A glutamate on a surface loop, approached by several binder side chains at once, marked this site on a glycerophosphoryl diester phosphodiesterase from Pseudonocardiaceae. The binder was a 124-residue nanobody. Every structure and binding outcome described here was computed, and none was measured.

Target sequence: MNTPAGADWLRTTPIAHRGLHDAHRPENSLPAFDAALAAGYGIELDVHLTVDDRLVVMHDDDLARMTRSGAKVATLTAREVSRLTLLDTEATVPLFGDVLDHVAGRVPVLVEIKPGAPARRIGPAVARLLRAYRGPVAIQSFDPRVLAWFRHEHPAVLRGQLATSKPDRPLPRVQKALLRTFAGNVVTRPHFLAYDVTAMPDAWVSGWRRVLGVPLLLWTVRTPRHQDVARRHDANVIFEDVRPPVPA

Starting nanobody: QVQLVESGGGLVQAGGSLKVSCAASGRTFSIYIMAWFRQAPGKEREFVSGINKDGSTDYADSVKGRFTISRDNTKNTVSLQMDSLKPEDTAVYYCAAITWPARTAKRRGFYVYWGQGTQVTVSS

Predicted starting complex, target first:
Amino acid sequence: MNTPAGADWLRTTPIAHRGLHDAHRPENSLPAFDAALAAGYGIELDVHLTVDDRLVVMHDDDLARMTRSGAKVATLTAREVSRLTLLDTEATVPLFGDVLDHVAGRVPVLVEIKPGAPARRIGPAVARLLRAYRGPVAIQSFDPRVLAWFRHEHPAVLRGQLATSKPDRPLPRVQKALLRTFAGNVVTRPHFLAYDVTAMPDAWVSGWRRVLGVPLLLWTVRTPRHQDVARRHDANVIFEDVRPPVPA
Amino acid sequence: QVQLVESGGGLVQAGGSLKVSCAASGRTFSIYIMAWFRQAPGKEREFVSGINKDGSTDYADSVKGRFTISRDNTKNTVSLQMDSLKPEDTAVYYCAAITWPARTAKRRGFYVYWGQGTQVTVSS
């Protein structure tokens, strides 16, 4: 099991959402991650499983927005995905393992595990790579089942509950209430919470933060006003479009 | 953190030769590409030449056959031998580096480590 050098970075190190991406450096790409490294920011990234159970770095479950392929990640091999260029650049879709090798523990890495693939499939794939990794790292997910799997199978891996007040899809009333109240936290016992900056303040977030005694990260901080919200709530940031101060 | 320092610039007559060098210092965990860019007054910074850690090279069309890039991996230095210089080669020459296995040296936006530049002036 890879044991990171502690968790202070969850409170202190601003984290670049999908790397420091811009017009020249696509999101979730090695050049964007390298820019975050050079600036001293942590890196947030998104992972998906390929058909051959390898991990690639991509936000969407399909490749249409970022590449010339319209395929779903889950239908292609890692070799097929990793050959695809990102937007109008020569950068390709990264393998998650290659990103970890490149970062090499120099800044924290925050890994979002998307809902979709069952935890029993994506969890072991992520855990296998994190076992060999010696740098500061954590996982996060909207899916409390992923967090529950990690709590049970790899409790030393730092895990965070992602949440928002406005889910991307319609949900049954009971499930919506459970998500809004963070009721899954009883089972998953997250090490940190990551919440939608536009929905602050929120009583459930504040209550669970207090009960669990854990850091709060706000996403996606894009403006000075969002930075002010984070400061008021003593929260760290997952950011785009701004340049938060880096701790000395 | 990679710091790049250029040296060797100066004034030279057209048709002459000049060698510029760049040393990388600091944490040098793996420098995959070292490259030279140049910027003439009023123009955008443009790719001149790049060299991978395996020794493979790339050149802008405007300098092929006149410029030779070389690299010493043990000293983390890159040099650009510039022969048959023309007034059009007058520019500030910048050293740059990529620390991940990029597939091209030519894309300026991929570089985050830059030197301060060295002036090369070619008089007619």

With each chain numbered sequentially, not by an antibody scheme, that glutamate was Glu90. The nanobody's CDR3 met it with Thr104, Arg107 and Phe110, while Thr99, Trp100, Val112 and Tyr113 lay against neighbouring target helices. In CDR1, Phe29 touched the target's Arg106.

For V112I, the predicted call was far worse than the starting design. The binder's Val112 had rested on the target's helical Ala35 and Ala38, and with isoleucine the complex could not be modelled reliably. Alanines let a partner come close to a helix, so there may have been no room for an extra methyl group.

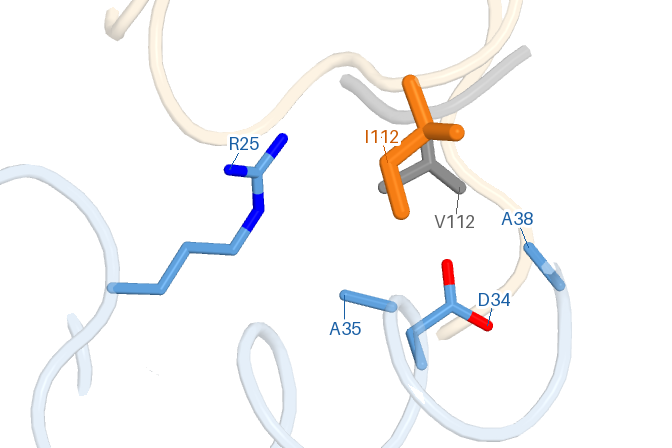
V112I, with the old side chain gray, the new one orange, and target residues Arg25, Asp34, Ala35 and Ala38 blue. Throughout, dashed lines are the polar contacts of just the one model drawn; the text goes by what most predictions agree on, which may be fewer bonds.

Predicted affinity following T104M fell sharply from that of the starting design. The binder's Thr104 had sat against target Glu90, whereas the variant found no convincing placement. Methionine is longer and lacks a hydroxyl, and either difference could have mattered beside a carboxylate.

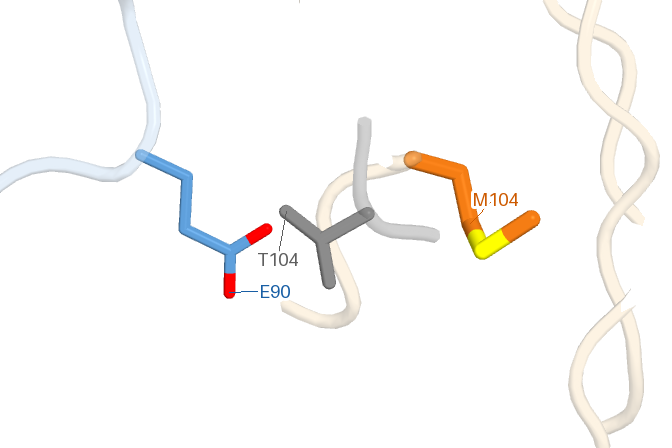
T104M beside the target's Glu90.

The F29M+F110W variant, set against the starting design, was a stronger predicted binder and became the best design so far. Like the phenylalanine, Trp110 touched target Pro31, Glu90 and Ala91. It lost Thr89 but added a hydrogen bond to the His24 backbone, something an indole NH can offer and a phenyl ring cannot. Met29 gave up the contact with target Arg106, which instead hydrogen-bonded to the binder's Gln1, and binder Tyr113 slipped off Ala38. The tryptophan was a plausible source of the gain, but neither mutation was tested alone.

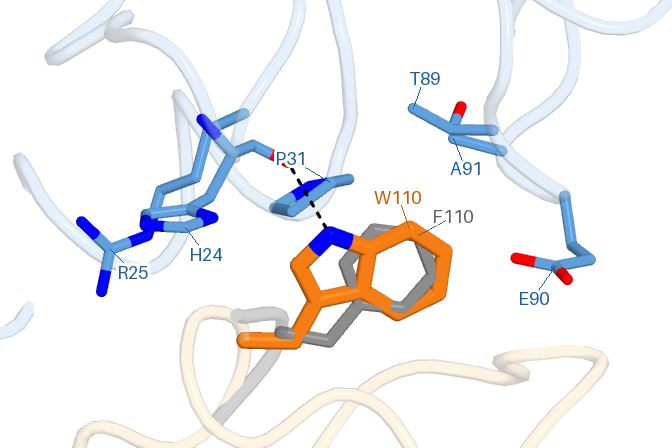
F110W among target residues His24, Arg25, Pro31, Thr89, Glu90 and Ala91.

With W100Y, modelled binding improved on the best design so far, and the mutation was kept. The binder's Tyr100 covered the same target residues as the tryptophan had: Leu30, Pro31, Asp34 and His102. The contacts therefore did not explain the gain, though a smaller ring with a hydroxyl may have suited this partly polar patch.

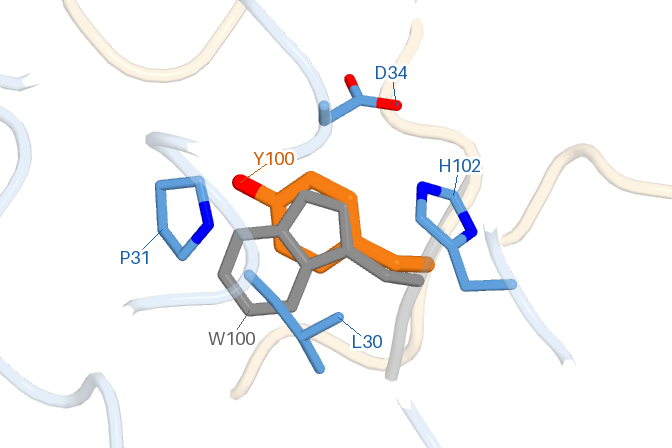
W100Y against target residues Leu30, Pro31, Asp34 and His102.

I'd call Y100R+R107N a heavy loser for predicted binding against the best design so far. No dependable pose remained. The binder lost both its ring on the helical patch and Arg107, which had formed a salt bridge with target Glu90, leaned on Thr89 and hydrogen-bonded to the Asp88 backbone. Either loss might have been enough.

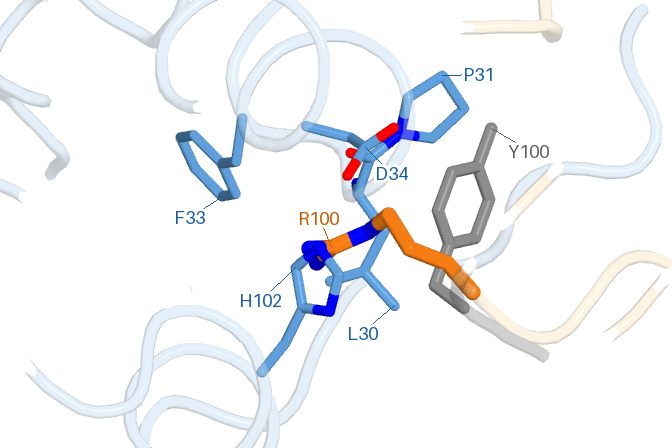
Y100R laid onto the earlier design's pose, with target residues Leu30, Pro31, Phe33, Asp34 and His102.

For Y100S, the computed call was far worse than the best design so far. This single mutation left the nanobody without a credible placement. Serine retained a hydroxyl but presumably could not span the target surface from Leu30 to His102 as both aromatic rings had.

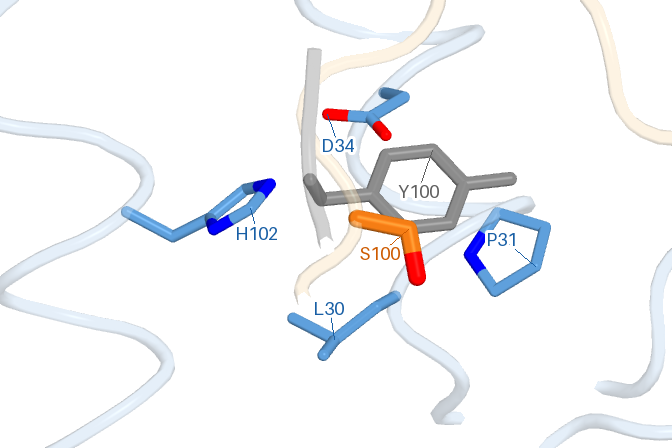
Y100S with the target's Leu30, Pro31, Asp34 and His102.

Expected affinity following R107S+R108V dropped far below that of the best design so far, and the pose became uncertain. The binder's Arg107 had held the target loop from Asp88 to Glu90, while Arg108 had no consistent partner. That made position 107 the likelier cause, although the pair did not isolate it.

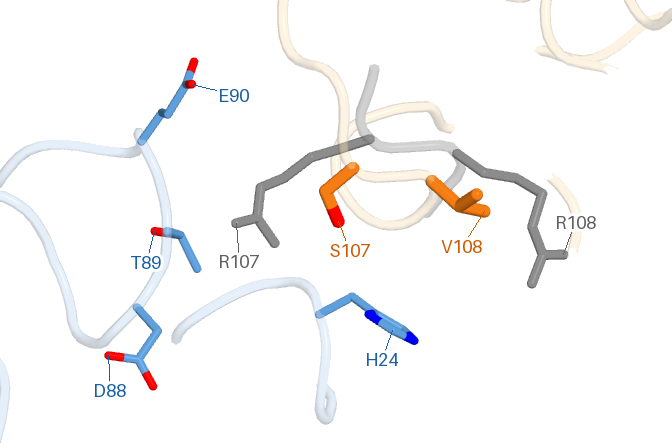
R107S+R108V near target residues His24, Asp88, Thr89 and Glu90.

The T104S+R107Y variant, set against the best design so far, was a weaker predicted binder. Ser104 still touched target Glu90, and Tyr107 lay on Thr89 and Glu90, hydrogen-bonding to the latter's backbone. The arginine's salt bridge and its bond to Asp88 were gone, as was the backbone bond from binder Gly109 to target Arg25. The binder's Lys106 took up a salt bridge with Glu90, apparently without making good those losses.

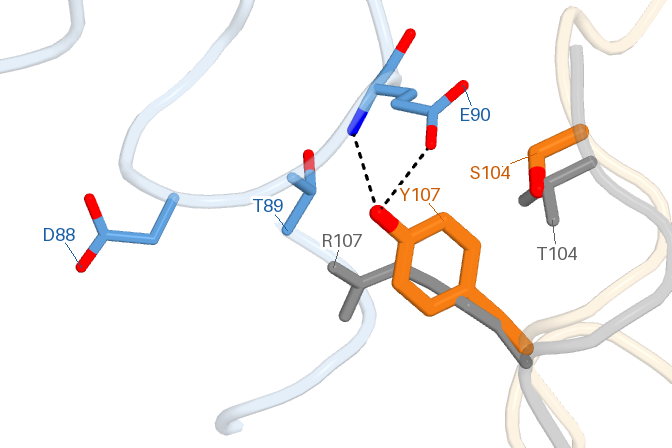
T104S+R107Y beside target residues Asp88, Thr89 and Glu90.

With T104L+Y113V, modelled binding deteriorated severely relative to the best design so far, leaving no trustworthy complex. Leucine put a larger, nonpolar group where Thr104 had met target Glu90. Valine removed a ring whose contact with target Ala38 had come and gone between models. Their effects could not be separated.

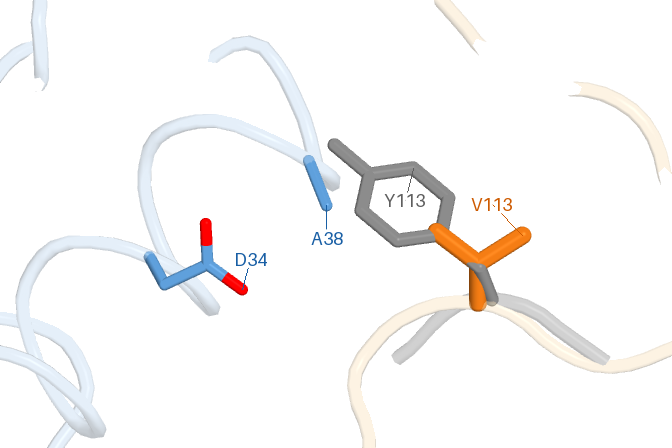
Y113V laid onto the earlier design's pose, with target residues Asp34 and Ala38.

I'd call T99S+Y100N a loser by a wide predicted margin against the best design so far. The binder's Thr99 had hydrogen-bonded to target Asp34, beside the patch under Tyr100, and the variant had no reliable pose. Losing the ring could have accounted for this, as with Y100S, so the effect of Ser99 remained unknown.

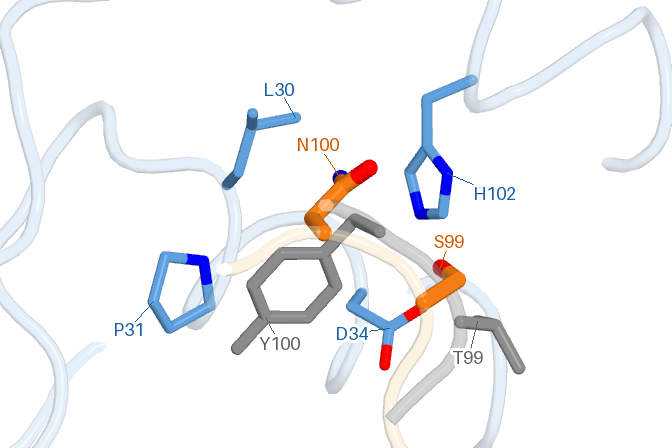
T99S+Y100N laid onto the earlier design's pose, with target residues Leu30, Pro31, Asp34 and His102.

For T104F+R107Y, the predicted call was far worse than the best design so far. Both original side chains had touched target Glu90, and their replacements yielded no settled complex. Tyr107 had retained a pose when paired with Ser104, which suggested that phenylalanine at 104 caused the further damage.

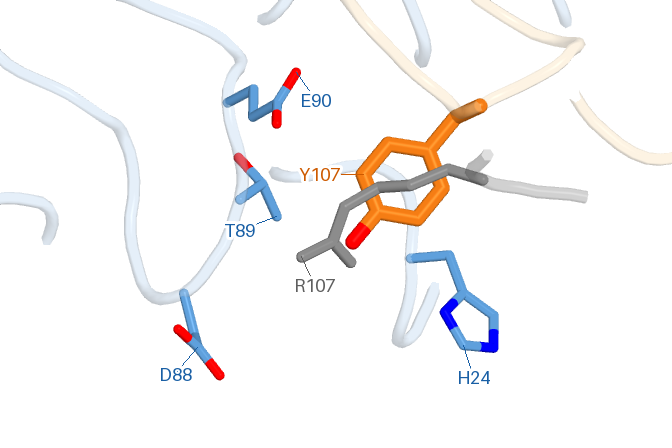
R107Y near the target's His24, Asp88, Thr89 and Glu90.

Computed affinity following T104V decreased steeply, with the best design so far as reference. The contact with target Glu90 gave way to an uncertain placement of the whole nanobody. Valine is nearly threonine's shape, with a methyl in place of the hydroxyl, so polarity probably mattered here, even though no hydrogen bond from Thr104 had been seen.

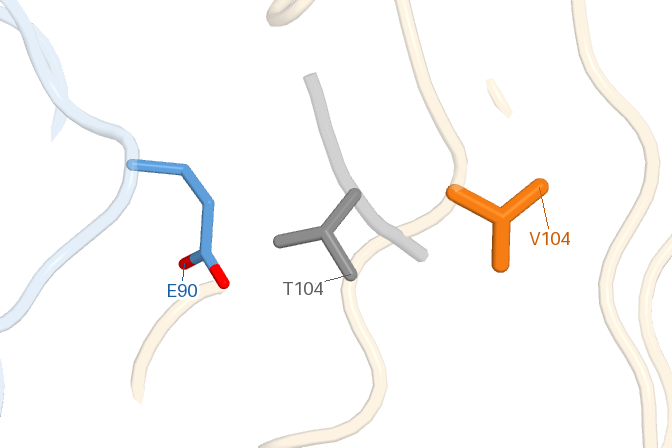
T104V laid onto the earlier design's pose, beside target Glu90.

The T99D+T104I variant was a much weaker predicted binder than the best design so far and could not be placed with confidence. Aspartate brought a negative charge to a position that had bonded to target Asp34, inviting repulsion. Isoleucine again removed the hydroxyl beside target Glu90. Both may have contributed.

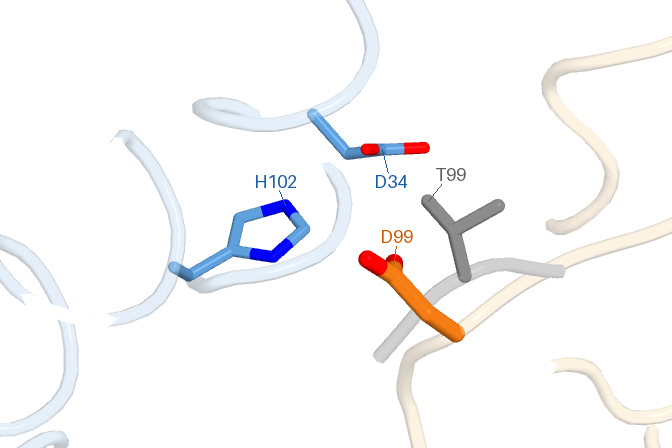
T99D laid onto the earlier design's pose, with target residues Asp34 and His102.

With R108I+G109Y, modelled binding improved on the best design so far, and both mutations were kept. The binder's Tyr109 preserved the glycine's backbone hydrogen bond to target Arg25 and added a ring against His24. Binder Trp110 picked up target Thr89, while Val112 lost Ala35. Position 108 had no lasting target contact before or after, so the added ring was the more evident explanation, though it was not isolated.

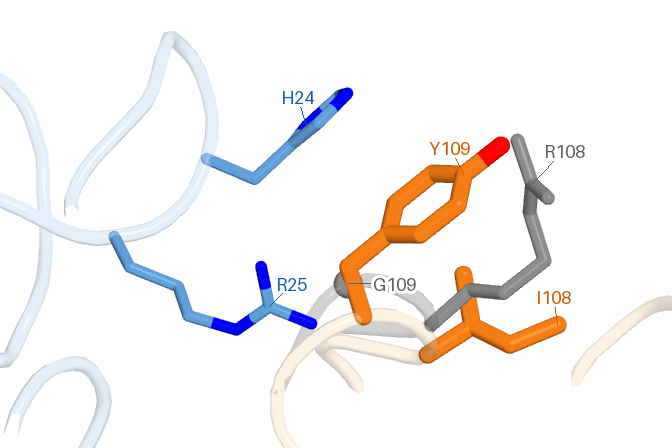
R108I+G109Y beside target residues His24 and Arg25.

That variant was the best overall. It carried F29M+W100Y+R108I+G109Y+F110W, had a confidently modelled interface, and was predicted to bind far better than the start.

Final nanobody: QVQLVESGGGLVQAGGSLKVSCAASGRTMSIYIMAWFRQAPGKEREFVSGINKDGSTDYADSVKGRFTISRDNTKNTVSLQMDSLKPEDTAVYYCAAITYPARTAKRIYWYVYWGQGTQVTVSS

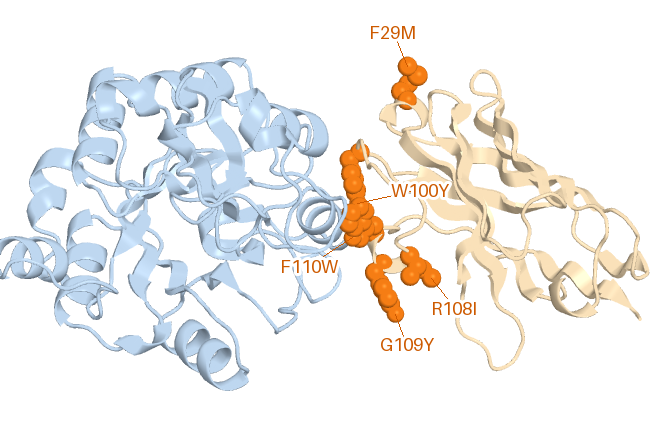
The final complex, with the target pale blue, the binder pale orange and the side chains that differ from the start as orange spheres.

The predictions favored a CDR3 that met the target's Glu90 loop with polar side chains and the adjoining surface with aromatic ones. On that loop, they favored the binder's Arg107, for its salt bridge and its bond to the Asp88 backbone, together with the small, hydroxyl-bearing Thr104. Every variant replacing Arg107 fared worse, though each carried a second mutation. Among the binder's rings, the preferred set was Tyr100 on the helical patch, Tyr109 against target His24, and Trp110 reaching from Pro31 to the loop while bonding to the His24 backbone. A compact Val112 suited target Ala38.

The binder's Thr99 ended with a backbone bond to target His102, and Arg103 lay on Thr92. Binder Arg27 touched target Arg106 despite their like charges, but neither it nor Arg103 was varied. The predictions argued against nonpolar residues at binder position 104, nonaromatic ones at 100 and isoleucine at 112, and more tentatively against an acid at 99.